The target was cytidine deaminase from Mycoplasmopsis synoviae.

Target sequence: MTKEKTFFNKLQELLKKSYSPYSKFQVSAIAVDNNDNEYEGVNVENASFPCTVCAETLALSASVLRGSKPGTFKEIHILSSSDNYISPCGLCRQVMSEFMHDDAKIYQYSQNGDYRLETLSEILKHPVRRDDIKSK

Starting nanobody, numbered sequentially along the chain: DVQLVESGGGVVQPGGSLRLSCVASGYSGEIVLMGWYRQAPGKEREKVAHIFSTGVTFYADSAKGRFTISRDESKNTVYLQMNSLRPEDTAAYYCRAAEFLKPDFYWGQGTLVTVSS

Co-folded model of the target and the binder:
Amino acid sequence: MTKEKTFFNKLQELLKKSYSPYSKFQVSAIAVDNNDNEYEGVNVENASFPCTVCAETLALSASVLRGSKPGTFKEIHILSSSDNYISPCGLCRQVMSEFMHDDAKIYQYSQNGDYRLETLSEILKHPVRRDDIKSK
Amino acid sequence: DVQLVESGGGVVQPGGSLRLSCVASGYSGEIVLMGWYRQAPGKEREKVAHIFSTGVTFYADSAKGRFTISRDESKNTVYLQMNSLRPEDTAAYYCRAAEFLKPDFYWGQGTLVTVSS
Repeated sequence: MTKEKTFFNKLQELLKKSYSPYSKFQVSAIAVDNNDNEYEGVNVENASFPCTVCAETLALSASVLRGSKPGTFKEIHILSSSDNYISPCGLCRQVMSEFMHDDAKIYQYSQNGDYRLETLSEILKHPVRRDDIKSK
Repeated sequence: DVQLVESGGGVVQPGGSLRLSCVASGYSGEIVLMGWYRQAPGKEREKVAHIFSTGVTFYADSAKGRFTISRDESKNTVYLQMNSLRPEDTAAYYCRAAEFLKPDFYWGQGTLVTVSS
């Protein structure tokens, strides 16, 4: 079984845990750090949609509690309930830029197990970085 | 090409039950996903349920608690057990499938379910 099929199967099980009563749009994500540790996330909707947490954000942000450090992530695997590949939303791309390498691999699976592969730099060219918010 | 043949539709009174079947043939690889969609007159086609070859299932809210999707051991046949049927369940029910790593999604011709008082 290929690595990608293994992640696809894990993402299917994880997708069931999504809390998406408003949109009915489920997303699951698995982030992988440089030590091959895996961090799971699902979307968690809120009645006030701006308060919704994306699967990618949950996976990456929760990693801090579990001892991983921002800047040490090499890949993320994403599946949604949609037939098509989905790209991370703009907020999640900015979150990714805090945690992941510029050449980190973004695996976007469709429901048939096929995937689109992009790098972080390909999907977010000019994120806000630490240097952008320095006083000088 | 994958061909999907539905059966089990019919006319039933409210509160009744029906079991839909769909048999896939003509596939060359793994059928990774099978499912049921429905389309009522004047409405858009909507997902009812699906099941992956791993056994992982999904149900639309309208189906939860009343409908059960399952696959046979060969994974080429999917069933939809529909209980506690309501007039709003009246629709053409379509089987849908995807082969692993192949871009096409395949549709059956549909089977009509009528729930009438």

All structures and outcomes described here were computed, so every statement about binding is a prediction and not an experimental measurement.

## Trial 1: position 56

With leucine in place of Val56 in CDR2, the nanobody ranked far lower than the starting design. The valine had rested against Gln12, Glu13 and Lys16 on a target helix, whereas the variant could not be placed reliably on the target. Leucine is also hydrophobic but reaches further, which suggested a site with little spare room.

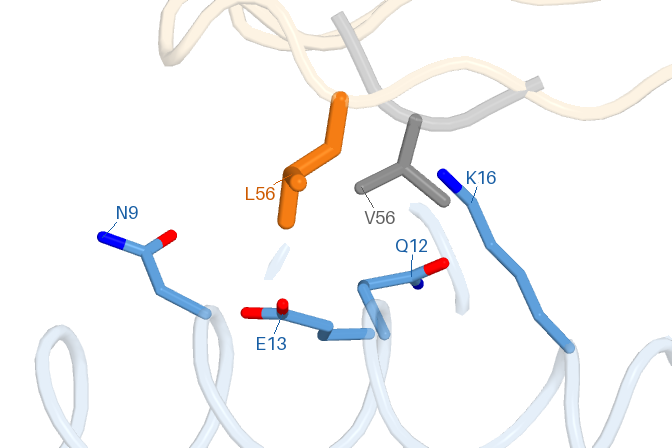
Leucine (orange) in place of Val56 (gray), with target Asn9, Gln12, Glu13 and Lys16 in blue. Dashes in these pictures mark polar contacts in a single prediction; some don't hold up in repeat predictions, and the text doesn't count them.

## Trial 2: position 101

Arginine in place of Leu101 in CDR3 had a positive predicted effect. Leucine had touched target Asp114 and formed a backbone-to-backbone hydrogen bond with target Asn112. Arginine kept both, extended along the target strand to Gly113 and Tyr115, and formed a salt bridge with Asp114. Its long stem and positive tip plausibly suited this acidic site. Binder Phe52 also gained contact with target Phe8, and the variant became the best design so far.

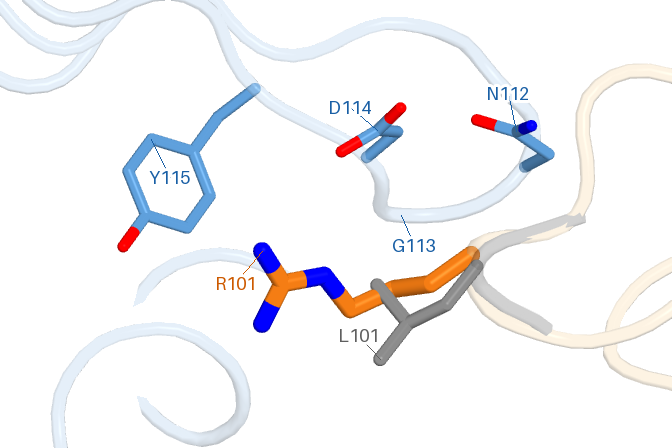
Arginine in place of Leu101, beside target Asn112 to Tyr115.

## Trial 3: positions 98 and 100

Tyrosine in place of Ala98, together with asparagine in place of Phe100, ranked far lower than the best design so far. In CDR3, Ala98 had only grazed target Asn112, while Phe100 had lain against target Lys5, Phe8 and Gly113. The variant yielded no dependable binding arrangement. Added bulk at 98 or the lost ring at 100 could have been responsible.

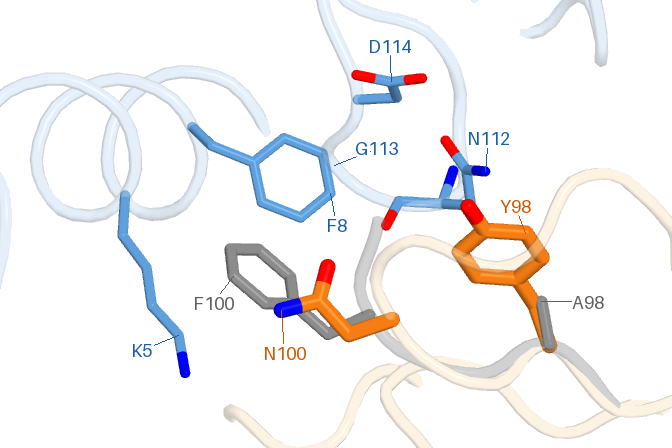
Tyrosine in place of Ala98 and asparagine in place of Phe100, laid onto the earlier design's pose near target Lys5, Phe8 and Asn112.

## Trial 4: position 100

For glutamine in place of Phe100 alone, the predicted effect was strongly negative. Again no trustworthy model of the complex emerged. A flexible polar amide was probably a poor replacement for the flat ring that had met target Lys5, Phe8 and Gly113.

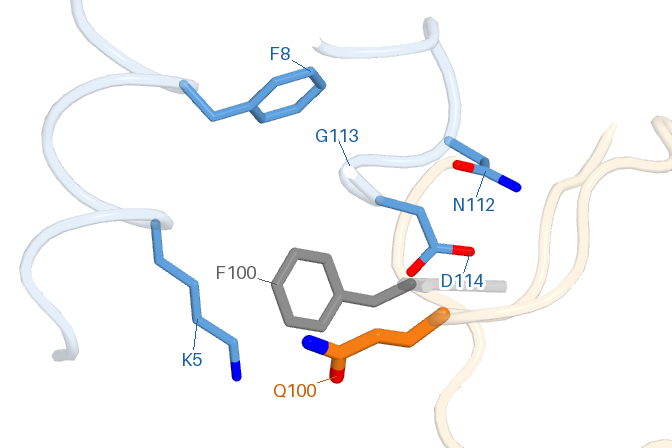
Glutamine in place of Phe100, near target Lys5, Phe8 and Gly113.

## Trial 5: position 101

Phenylalanine in place of Arg101 ranked lower. The ring still covered target Gly113, Asp114 and Tyr115, and the backbone hydrogen bond to Asn112 survived, but the salt bridge with Asp114 was gone. Since the other contacts were preserved, the comparison pointed to arginine's charge as part of its advantage.

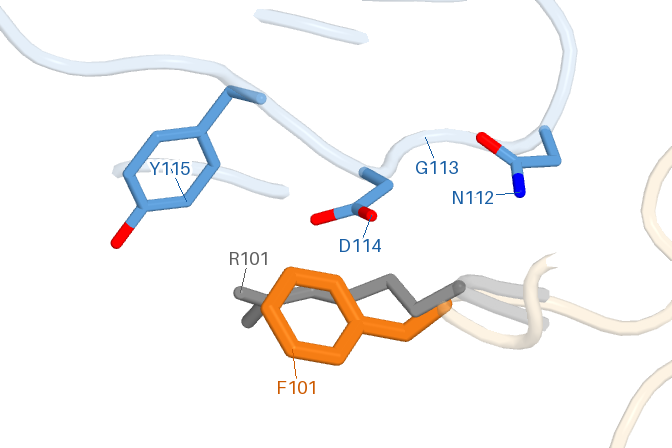
Phenylalanine in place of Arg101, beside target Asn112 to Tyr115.

## Trial 6: position 100

Isoleucine in place of Phe100 sent the design far down the ranking. Its position on the target became uncertain, so no new contacts could be assigned. Hydrophobicity alone was evidently insufficient beside target Lys5, Phe8 and Gly113, where a branched side chain may not reproduce the fit of an aromatic ring.

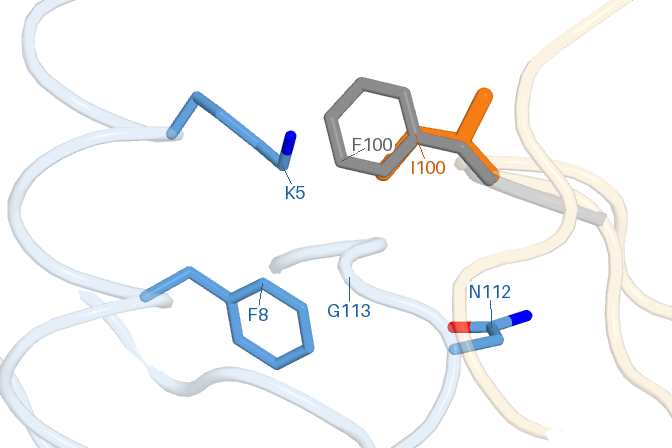
Isoleucine in place of Phe100, near target Lys5, Phe8 and Gly113.

## Trial 7: positions 34 and 101

Combining phenylalanine in place of Met34 with glycine in place of Arg101 had a negative predicted effect. Neither residue at CDR1 position 34 made consistent contact with the target. Glycine retained the backbone bond to target Asn112 but lost the salt bridge and the contacts from Gly113 to Tyr115, while binder Ala98 settled against Asn112. The missing arginine was a plausible cause, although this trial could not separate the substitutions.

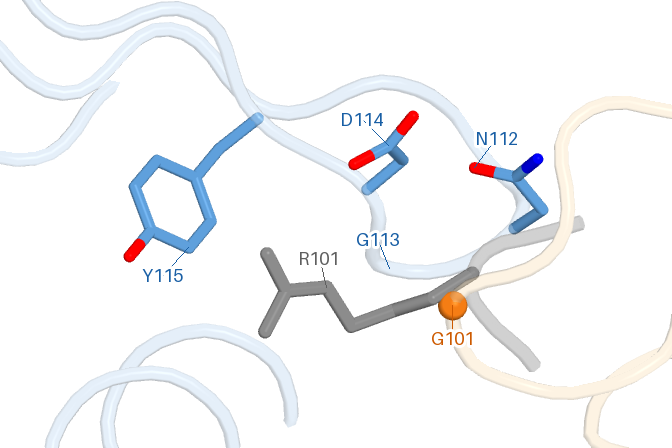
Glycine in place of Arg101, beside target Asn112 to Tyr115.

## Trial 8: position 102

The design ranked lower with glutamate in place of Lys102 in CDR3. Both residues hydrogen-bonded to target Asn112 through their backbone. Elsewhere, binder Ala98 gained contact with Asn112, and binder Val32 lost target Phe8. The charge reversal may have shifted the loop or been unfavorable near target Asp114, but the contacts at 102 did not explain the result.

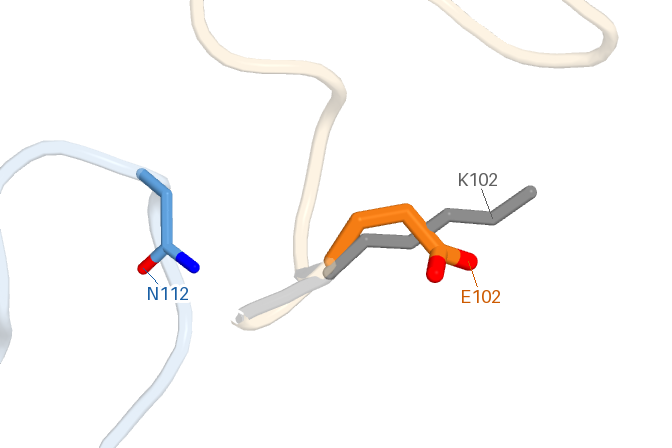
Glutamate in place of Lys102, next to target Asn112.

## Trial 9: position 32

The predicted effect of alanine in place of Val32 in CDR1 was negative. Valine had touched both Phe8 and Asn112 of the target, whereas alanine reached only Asn112. Shortening the side chain probably left a hydrophobic gap beside the Phe8 ring.

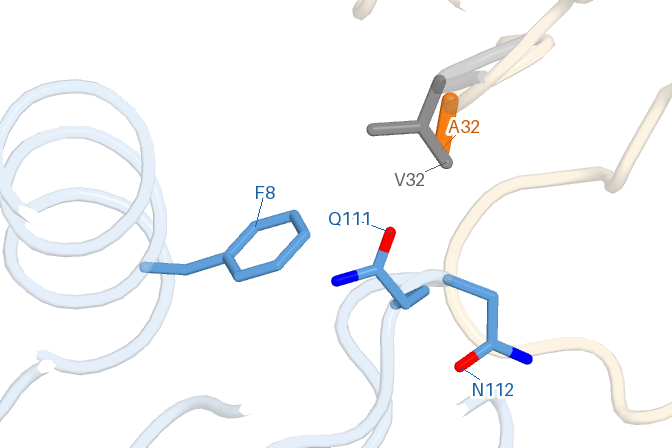
Alanine in place of Val32, near target Phe8, Gln111 and Asn112.

## Trial 10: position 101

Histidine in place of Arg101 ranked far lower. It kept the backbone bond to target Asn112, touched Tyr115 and hydrogen-bonded to the Gly113 backbone, but no longer engaged Asp114. Binder Ala98 gained contact with Asn112, while binder Val32 parted from target Phe8. Shorter than arginine and mostly uncharged, histidine apparently could not compensate for these losses with its new hydrogen bond.

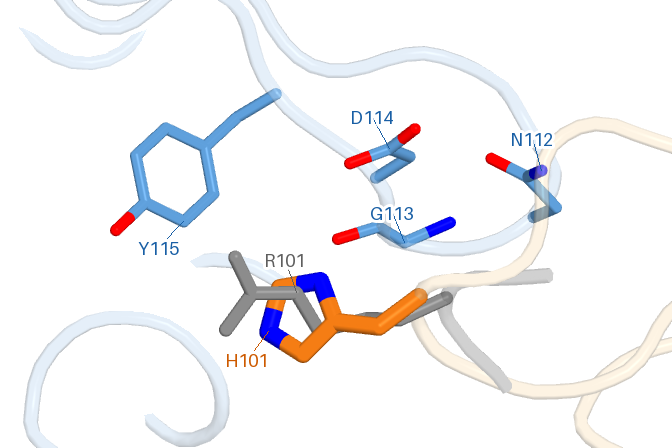
Histidine in place of Arg101, beside target Asn112 to Tyr115.

## Trial 11: positions 52 and 58

Tyrosine in place of Phe52 and methionine in place of Phe58, both in CDR2, together ranked higher. Phe52 had touched target Phe8 and Gln12. Tyrosine kept Gln12 and exchanged Phe8 for Gln111, forming a hydrogen bond of the kind its hydroxyl allows. Phe58 had only brushed target Gln26, whereas the more flexible methionine nestled against Leu15, Lys16 and Gln26. Either substitution could have contributed, and both were carried forward in the new best design so far.

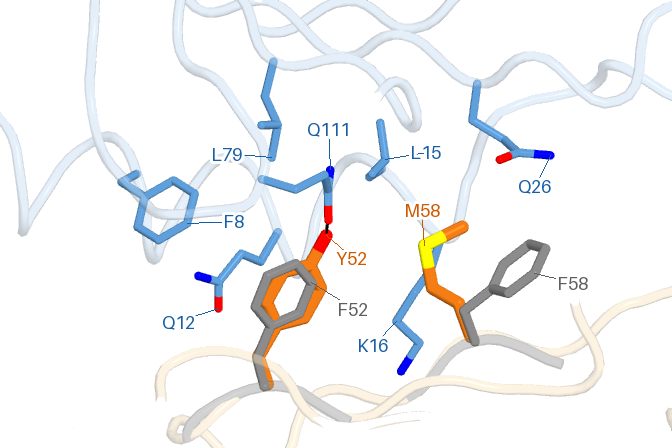
Tyrosine in place of Phe52 and methionine in place of Phe58, with target Phe8, Gln12, Leu15, Lys16, Gln26 and Gln111.

## Trial 12: position 103

Leucine in place of Pro103 in CDR3 had a negative predicted effect. Both residues made only marginal contact with target Asn112. However, binder Val32 lost target Phe8 as binder Ala98 moved against Asn112. Proline restricts the backbone, so it may have served mainly to hold the loop in shape.

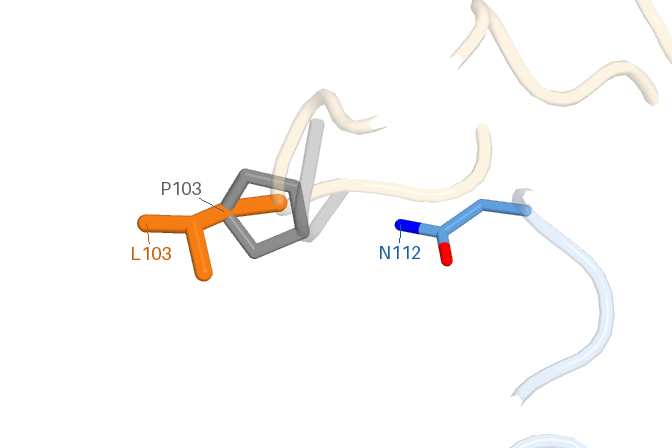
Leucine in place of Pro103, near target Asn112.

## Trial 13: position 101

With serine in place of Arg101, the design ranked lower. In the model of the best design so far, arginine touched target Asp114, though without a clear salt bridge. Serine, presumably too short, lost that contact and kept only the backbone bond to target Asn112. Binder Ala98 again gained contact with Asn112.

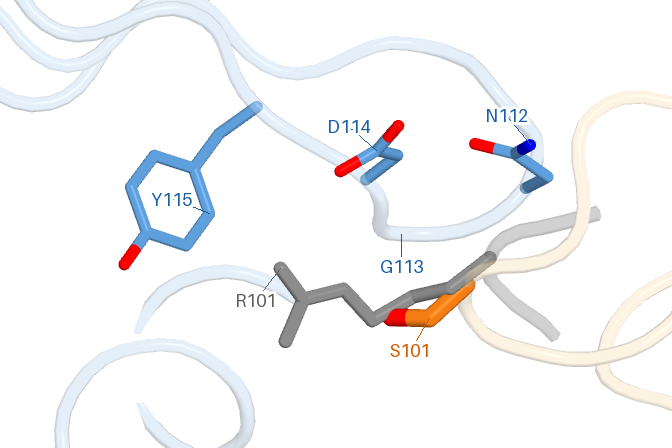
Serine in place of Arg101, beside target Asn112 to Tyr115.

## Trial 14: position 101

Glycine in place of Arg101, this time alone, had a strongly negative predicted effect. Even the backbone hydrogen bond disappeared, leaving only glancing contact with target Asn112 and Asp114. Binder Val32 lost target Phe8, and binder Ala98 gained Asn112. Glycine may have loosened the loop as well as removing a useful side chain. The milder decline in trial 7 was not directly comparable, because positions 34, 52 and 58 differed.

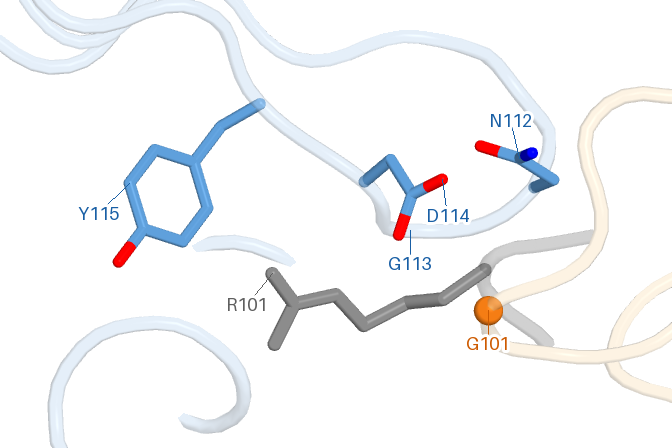
Glycine in place of Arg101, with target Asn112, Gly113, Asp114 and Tyr115.

## Trial 15: positions 52 and 54

Phenylalanine in place of Tyr52, paired with asparagine in place of Thr54 in CDR2, ranked lower. Phenylalanine regained target Phe8 and still touched Gln12 and Gln111, but could not hydrogen-bond to Gln111. Threonine had rested against target Asn9 and hydrogen-bonded to Gln12, while asparagine hydrogen-bonded to both. The outcome was consistent with a useful tyrosine hydroxyl, but the substitution at 54 could equally have been responsible.

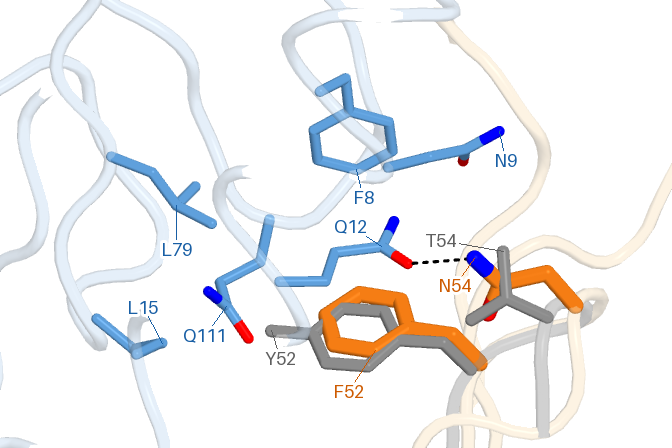
Phenylalanine in place of Tyr52 and asparagine in place of Thr54, near target Phe8, Asn9, Gln12 and Gln111.

## Trial 16: position 100

For tyrosine in place of Phe100, the predicted effect was positive. By this stage the phenylalanine contacted target Lys5 and Gly113, and tyrosine did the same, so the contacts did not explain the gain. Unlike asparagine, glutamine and isoleucine, tyrosine preserved the aromatic ring, and its hydroxyl may have suited a partly exposed site. This variant became the best design so far.

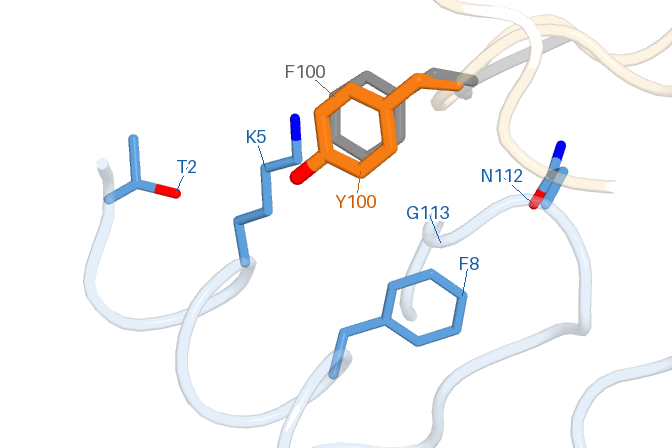
Tyrosine in place of Phe100, with target Thr2, Lys5, Phe8 and Gly113.

## Trial 17: position 56

Tyrosine in place of Val56 ranked far lower. It retained valine's contacts with target Glu13 and Lys16 but lost Gln12. The disturbance also spread, separating binder Met58 from target Lys16 and binder Arg101 from target Asp114. As with leucine, a larger side chain seemed to prevent the nanobody from sitting closely against the helix.

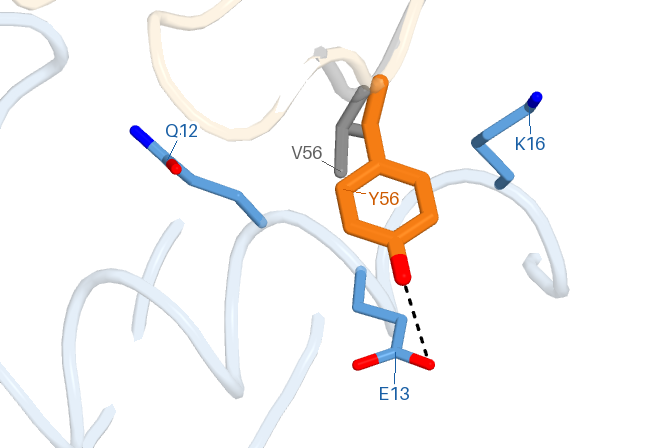
Tyrosine in place of Val56, beside target Gln12, Glu13 and Lys16.

## Trial 18: position 29

Serine in place of Gly29 in CDR1 left the ranking essentially unchanged. Neither residue maintained contact with the target, which probably explained the neutral result. The substitution was not carried forward.

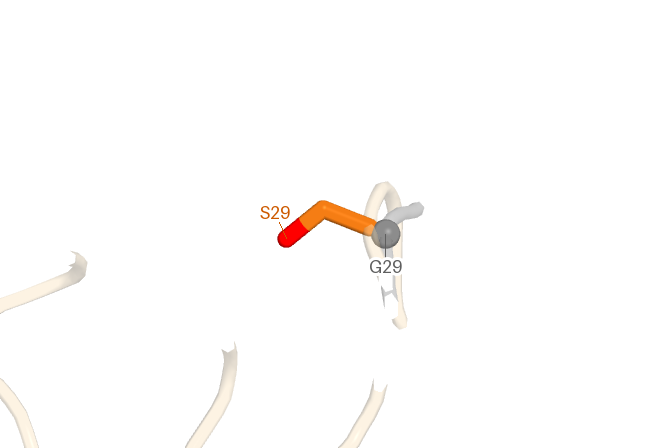
Serine in place of Gly29, with no target residue close enough to be drawn.

## The final design and the target's preferences

The best design overall came from trial 16 and carried Tyr52, Met58, Tyr100 and Arg101. It ranked far higher than the starting nanobody, and its interface was predicted with confidence.

Final sequence: DVQLVESGGGVVQPGGSLRLSCVASGYSGEIVLMGWYRQAPGKEREKVAHIYSTGVTMYADSAKGRFTISRDESKNTVYLQMNSLRPEDTAAYYCRAAEYRKPDFYWGQGTLVTVSS

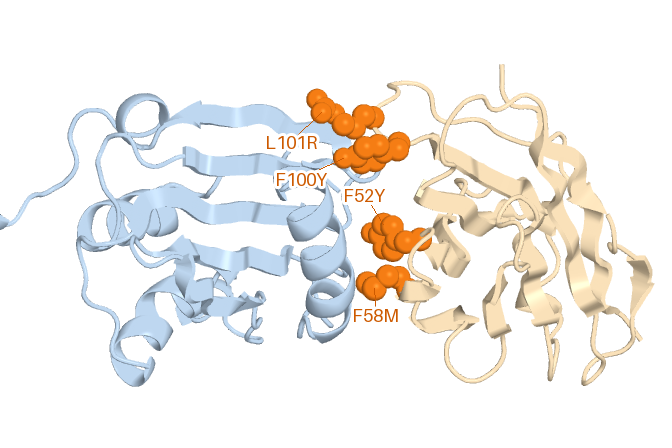
The whole final complex, with the target in pale blue, the binder in pale orange and the side chains that differ from the start as orange spheres.

In CDR3, the predictions favored an aromatic residue at 100, preferably tyrosine, against target Lys5 and Gly113. At 101 they favored arginine, long and positively charged, lying along target Gly113 to Tyr115 and pairing with Asp114. The backbones of Arg101 and Lys102 hydrogen-bonded to target Asn112, and Pro103 may have supported this arrangement.

Along the target helix, the predictions favored compact valines at binder positions 32, beside Phe8, and 56, beside Gln12, Glu13 and Lys16. Binder Tyr52, hydrogen-bonded to target Gln111, and Met58, against target Leu15, Lys16 and Gln26, were favored as a pair, with Thr54 retained beside target Asn9 and Gln12. Salt bridges from binder Glu30, Asp61 and Arg96 to target Lys5, Lys24 and Asp83, respectively, persisted but were never tested, as did the contact of binder Phe105 with Asp83.

The predictions argued against enlarging Val56, shrinking Val32, removing the ring at 100, placing small or uncharged residues at 101, reversing the charge at 102 and exchanging Pro103 for leucine.